Mutating a nanobody against a DUF433 protein

The target is a DUF433 domain-containing protein from Ignavibacteria.

Target sequence: MYNYKRITIDPNKMGGVPCIRDLRMPISTIIAMLAEGYDENYILAEHSELEKEDIKEALKFASEQLRYRELPLAI

Starting nanobody, numbered sequentially along the chain: EVQLVESGGGLVQPGGSLTLSCAASGFTFRLYIMAWYRQAPGKKRELVAYIFNGSLIGYMKSVKGRFTISRDNAKNSVYLQMNSLRAEDTAVYYCAATHFLTGEKYWGQGTLVTVSS

Predicted complex (target, then binder):
Amino acid sequence: MYNYKRITIDPNKMGGVPCIRDLRMPISTIIAMLAEGYDENYILAEHSELEKEDIKEALKFASEQLRYRELPLAI
Amino acid sequence: EVQLVESGGGLVQPGGSLTLSCAASGFTFRLYIMAWYRQAPGKKRELVAYIFNGSLIGYMKSVKGRFTISRDNAKNSVYLQMNSLRAEDTAVYYCAATHFLTGEKYWGQGTLVTVSS
Repeated sequence: MYNYKRITIDPNKMGGVPCIRDLRMPISTIIAMLAEGYDENYILAEHSELEKEDIKEALKFASEQLRYRELPLAI
Repeated sequence: EVQLVESGGGLVQPGGSLTLSCAASGFTFRLYIMAWYRQAPGKKRELVAYIFNGSLIGYMKSVKGRFTISRDNAKNSVYLQMNSLRAEDTAVYYCAATHFLTGEKYWGQGTLVTVSS
């Protein structure tokens, strides 16, 4: 089901990028934290406004969009 | 190079209809939130409608029920169907694209819509 209940777009918030629920938290921020080596438990401990399902849904949403990503141009 | 090219603007009487089109190139279209903005003389540019996919669509209050945004990812195009046009809809309409992850944003050059009787 493509209905991501925890992903919102508000053009007046964070430049219009997808965010978690009504938070000023872009999904890219969650992805960046994971990419820097922080695990789910650490992220939830440091961001009390986040829920476990928020992280899961952000990853699923981004993964679904990116599987059609064009390959980078060679240098 | 990135291009957003709007078309379909023109002069129309109140109550009339127009369809705006925006043809995109130079980026992976389906990864961008597509939007229409408008700017009337002497006013700030304002969002009219946006679309990412079928479940992430929105409209400003004054156009809801009259305007419909849609996109065709196979044609790299976004459309704005404008019905029941009013004088206050007169503006330059701009196509915009925002990358869903990075926030990278592109703007078109605009197409003029004039609603006048």

All structures and outcomes here are computed predictions, not laboratory measurements.

1. Problem: The binder's Leu101, in CDR3, rests against target Ile27 and Ser28. What does Leu101His do? Solution: The mutant ranks worse than the parent sequence and is dropped. It cannot be placed reliably on the target; a polar ring probably suits Ile27 less well than leucine does.

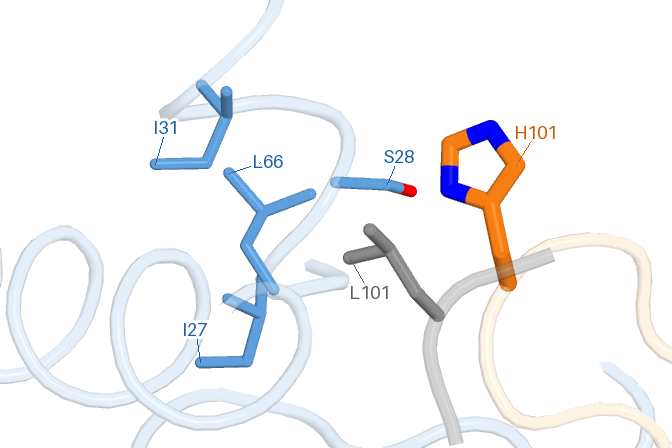
Leu101His with target Ile27, Ser28, Ile31 and Leu66, showing the old side chain in gray, the new in orange and target residues in blue. In every panel, a dashed line is a polar contact in that particular model; the text follows the consensus of the predictions, so the two can differ.

2. Problem: In CDR1, Arg30 hydrogen-bonds to the backbone of target Gln65, which Leu31 also touches. In CDR2, Leu56 contacts target Ile9 and Phe61. How do Arg30Met, Leu31Ser and Leu56Met fare together? Solution: A weaker binder is expected, so the parent sequence stays. The modelled complex is uncertain, and no single mutation can be blamed.

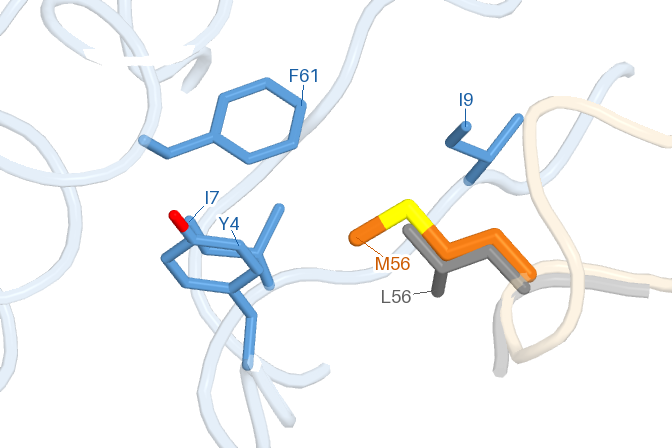
Leu56Met with target Tyr4, Ile7, Ile9 and Phe61.

3. Problem: What happens when Arg30Phe alone replaces the binder arginine that bonds to target Gln65? Solution: This mutant ranks worse and is set aside. No dependable binding arrangement emerges, though phenylalanine's inability to form a side-chain hydrogen bond may contribute.

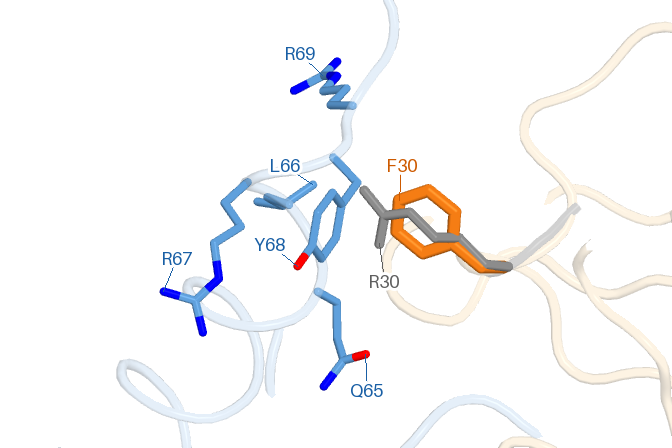
Arg30Phe, overlaid on the parent's pose, with target Gln65 through Arg69.

4. Problem: Binder Arg30 and Leu31 meet target Gln65, while binder Leu56 meets target Ile9 and Phe61. What comes of combining Arg30Gln, Leu31Tyr and Leu56Phe? Solution: The mutant ranks better and becomes the parent sequence. Gln30 only grazes target Gln65, Arg67 and Arg69, Tyr31 lies against target Leu66, and Phe56 reaches target Ile7 as well as Ile9 and Phe61. Binder Asn53 gains a hydrogen bond to target Gln65, while binder Ile33 and Leu101 lose their packing against target Pro18 and Ser28, respectively. Broader hydrophobic coverage may help, but the mutations' effects are not separated. Arginine's hydrogen bond appears dispensable here.

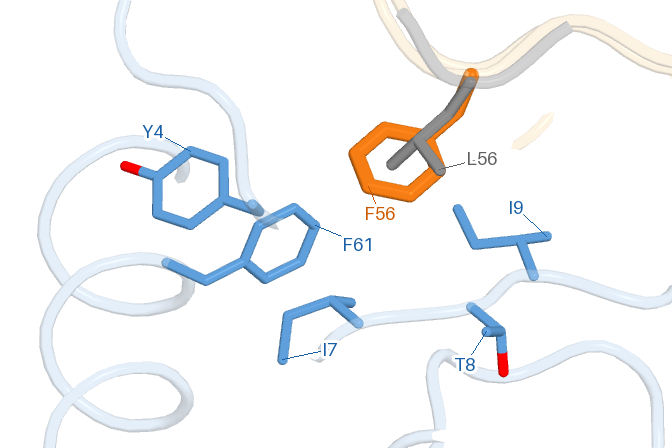
Leu56Phe with target Tyr4, Ile7, Thr8, Ile9 and Phe61.

5. Problem: Phe100, in CDR3, sits among target Pro18, Ile27, Phe61, Ala62, Gln65 and Leu66. How does Phe100Met compare? Solution: It is expected to be a much weaker binder, and Phe100 stays. Its contacts are unresolved, but a flexible chain probably fills this largely hydrophobic site less well than a flat ring.

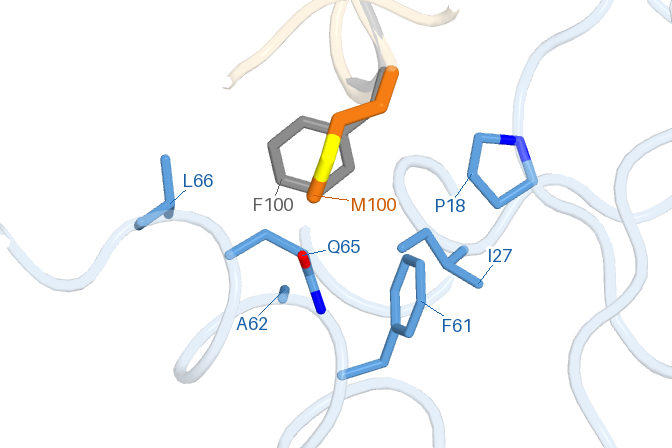
Phe100Met, overlaid on the parent's pose, with target Pro18, Ile27, Phe61, Ala62, Gln65 and Leu66.

6. Problem: Binder Tyr31 leans on target Leu66. What is the effect of Tyr31Phe? Solution: The ranking is about the same, and the parent sequence is retained. Phe31 also contacts target Leu66, suggesting that the hydroxyl adds little.

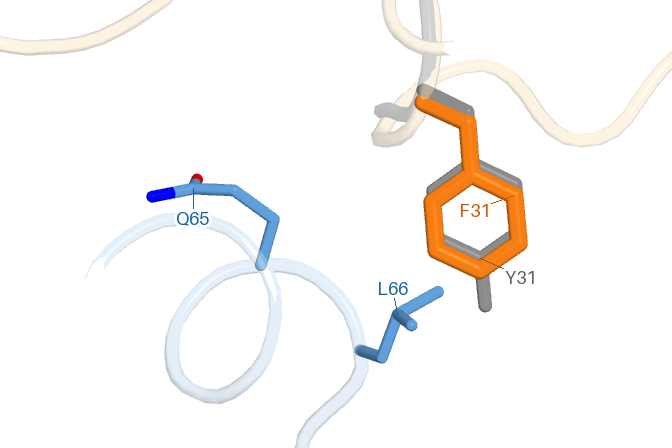
Tyr31Phe with target Gln65 and Leu66.

7. Problem: Ile33, in CDR1, touches target Ile9. What follows from Ile33Pro? Solution: The mutant ranks far worse and is discarded. Its position on the target is uncertain. Proline restricts the backbone and lacks an amide hydrogen, so it may distort this part of the nanobody.

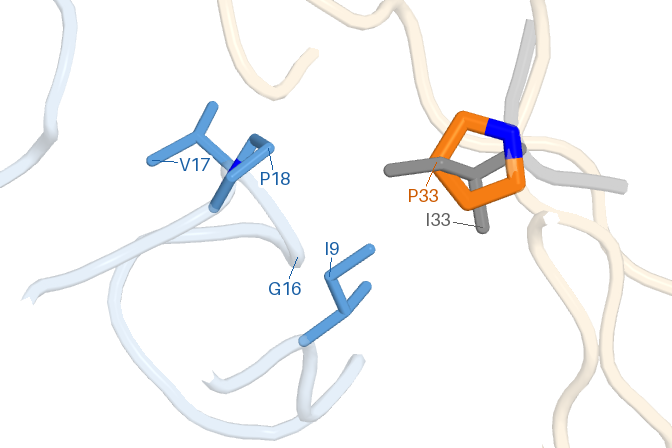
Ile33Pro with target Ile9, Gly16, Val17 and Pro18.

8. Problem: Ser55, in CDR2, just brushes target Met1 and Tyr2. How does Ser55Lys fare? Solution: Predicted binding is essentially unchanged, so Ser55 remains. Lysine settles against target Met1, but contact with a possibly mobile chain end seems to be worth little.

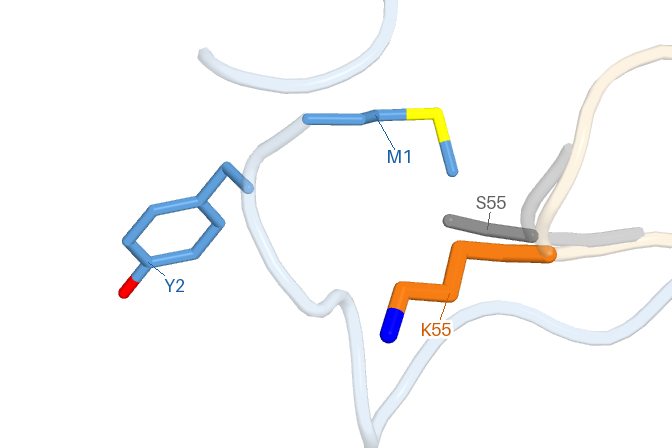
Ser55Lys with target Met1 and Tyr2.

9. Problem: Phe100Tyr adds a hydroxyl to the binder ring lying between target Pro18, Ile27 and the helix bearing Phe61. What results? Solution: The mutant ranks far worse and is not kept. There is no trustworthy model of its contacts; the site may lack room or a hydrogen-bond partner for the hydroxyl.

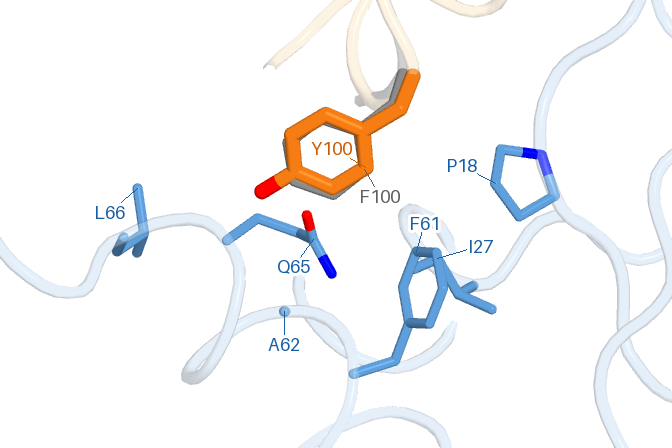
Phe100Tyr with target Pro18, Ile27, Phe61, Ala62, Gln65 and Leu66.

10. Problem: Phe52, in CDR2, packs against target Ile9, Phe61 and Gln65. What does Phe52Leu change? Solution: It ranks about level with the parent sequence, which stays. Leucine keeps the same partners, and a backbone hydrogen bond appears between binder Gln30 and target Gln65. Hydrophobic bulk without aromaticity seems sufficient here.

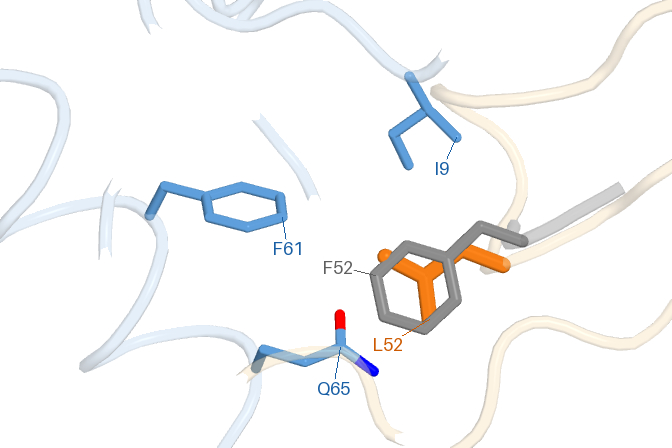
Phe52Leu with target Ile9, Phe61 and Gln65.

11. Problem: Ser55Gly removes the binder side chain that skims target Met1 and Tyr2. Where does this mutant rank? Solution: It ranks far worse, so serine is kept. No reliable complex is predicted, and such slight contacts do not explain the loss. Glycine might make CDR2 too flexible.

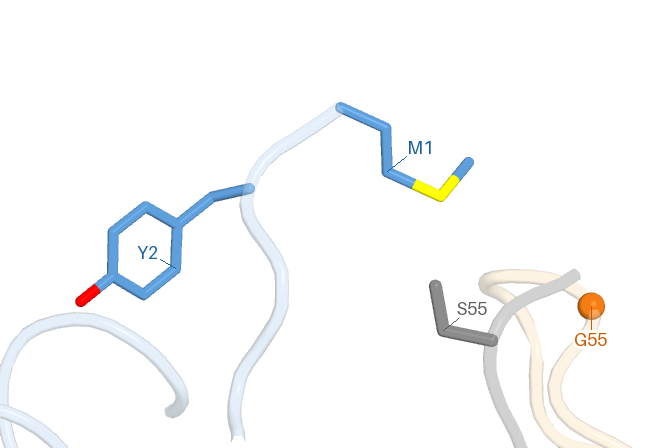
Ser55Gly, overlaid on the parent's pose, with target Met1 and Tyr2.

12. Problem: Binder Phe56 covers target Ile7, Ile9 and Phe61. What happens with Phe56Ile? Solution: Much weaker binding is expected, and the parent sequence stands. The mutant's placement is unclear. Since leucine packs here in the starting design, isoleucine's branching near the backbone may matter alongside the loss of the ring.

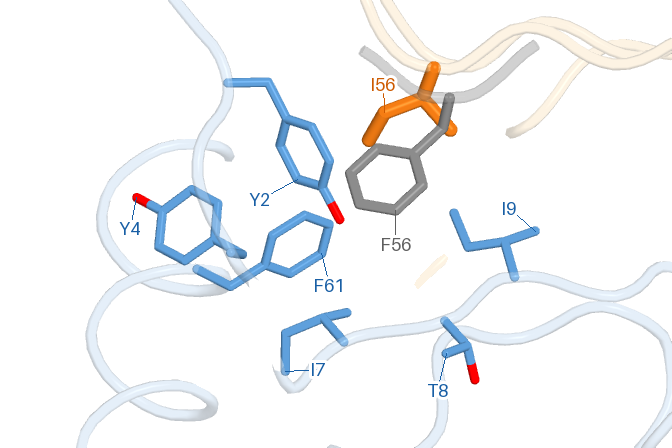
Phe56Ile with target Tyr2, Tyr4, Ile7, Thr8, Ile9 and Phe61.

13. Problem: Phe56Ser changes the same binder residue facing target Ile7, Ile9 and Phe61. How does it compare? Solution: Serine ranks far worse than phenylalanine and is rejected. Its contacts cannot be assigned, but a small polar side chain probably leaves this hydrophobic patch uncovered.

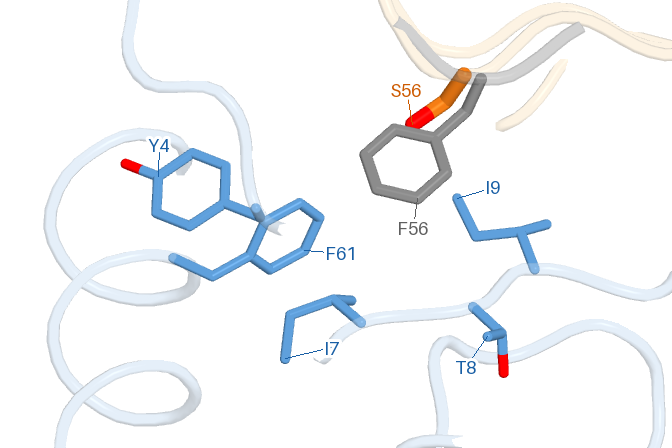
Phe56Ser with target Tyr4, Ile7, Thr8, Ile9 and Phe61.

14. Problem: Binder Tyr31 contacts target Leu66. What does Tyr31Leu, a return to the starting residue, do? Solution: The mutant is expected to be a stronger binder and becomes the parent sequence. Leu31 packs against both target Gln65 and Leu66, although binder Asn53 loses its hydrogen bond to Gln65. Leucine may fit this helix more closely, which suggests that mutant 4 owes its gain to Arg30Gln, Leu56Phe or both.

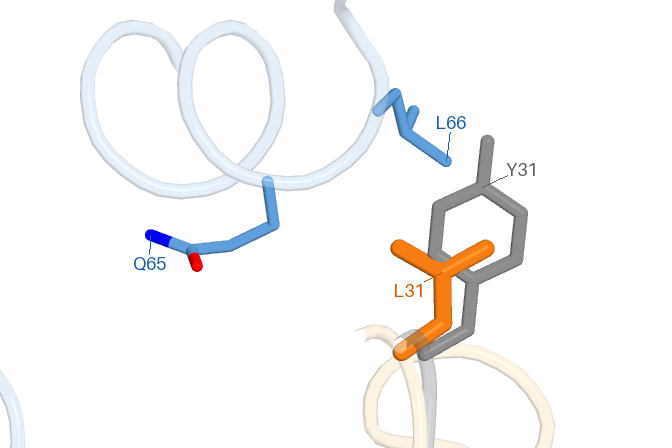
Tyr31Leu with target Gln65 and Leu66.

15. Problem: Thr98, in CDR3, makes only glancing contact with target Gly15. What is the effect of Thr98Trp? Solution: The mutant ranks far better and is adopted as the parent sequence. Trp98 lies against target Pro11 and Gly16 and hydrogen-bonds to the backbone of target Gly15 and Gly16. Binder Leu101 also gains a backbone hydrogen bond with target Ser28. Glycines leave the target loop's backbone accessible, which probably lets the broad indole ring approach closely.

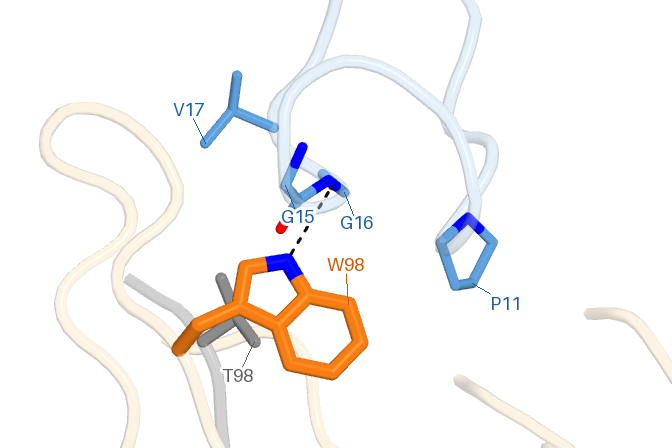
Thr98Trp with target Pro11, Gly15, Gly16 and Val17.

16. Problem: His99, in CDR3, lightly touches target Val17. How does His99Val fare? Solution: A much weaker binder is expected, so His99 stays. The mutant has no well-defined placement, and that light contact does not account for the drop. Histidine may help shape the loop carrying binder Trp98 and Phe100.

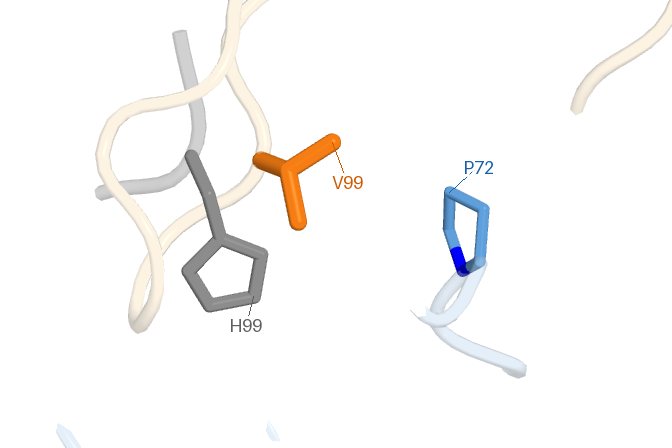
His99Val with target Pro72.

The best design overall is mutant 15, which carries Arg30Gln, Leu56Phe and Thr98Trp. It ranks far better than the starting nanobody, and its interface is predicted with confidence.

Final sequence: EVQLVESGGGLVQPGGSLTLSCAASGFTFQLYIMAWYRQAPGKKRELVAYIFNGSFIGYMKSVKGRFTISRDNAKNSVYLQMNSLRAEDTAVYYCAAWHFLTGEKYWGQGTLVTVSS

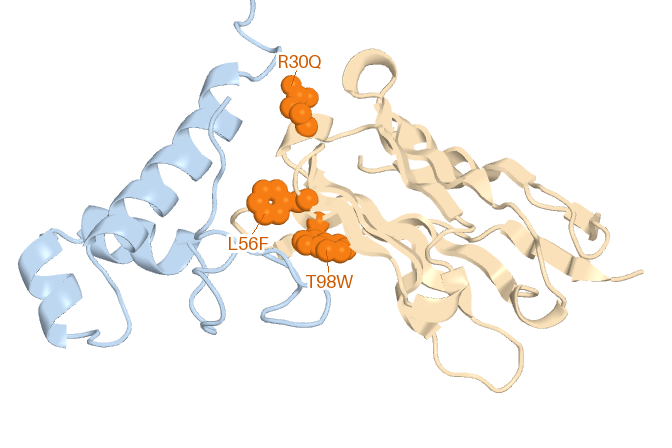
The final complex, with the target in pale blue, the binder in pale orange and side chains that differ from the start as orange spheres.

The predictions favor a binder that covers this target's hydrophobic patches with well-fitted side chains. In CDR3, they favor Trp98 against the target loop at Gly15 and Gly16, Phe100 among target Pro18, Ile27 and the Phe61 helix, and Leu101 beside target Ile27. Elsewhere they favor binder Phe56 over target Ile7, Ile9 and Phe61, and binder Leu31 against target Gln65 and Leu66. Binder position 52 accepts phenylalanine or leucine. Binder Leu47 and Tyr50 both contact target Pro11, and Tyr50 bonds to the backbone of target Ile9, but neither is tested by mutation.

The predictions disfavor methionine or tyrosine at binder position 100, isoleucine or serine at 56, histidine at 101 and phenylalanine at 30. They also argue against Ile33Pro, Ser55Gly and His99Val, where residues with little direct contact may be holding the binding loops in shape.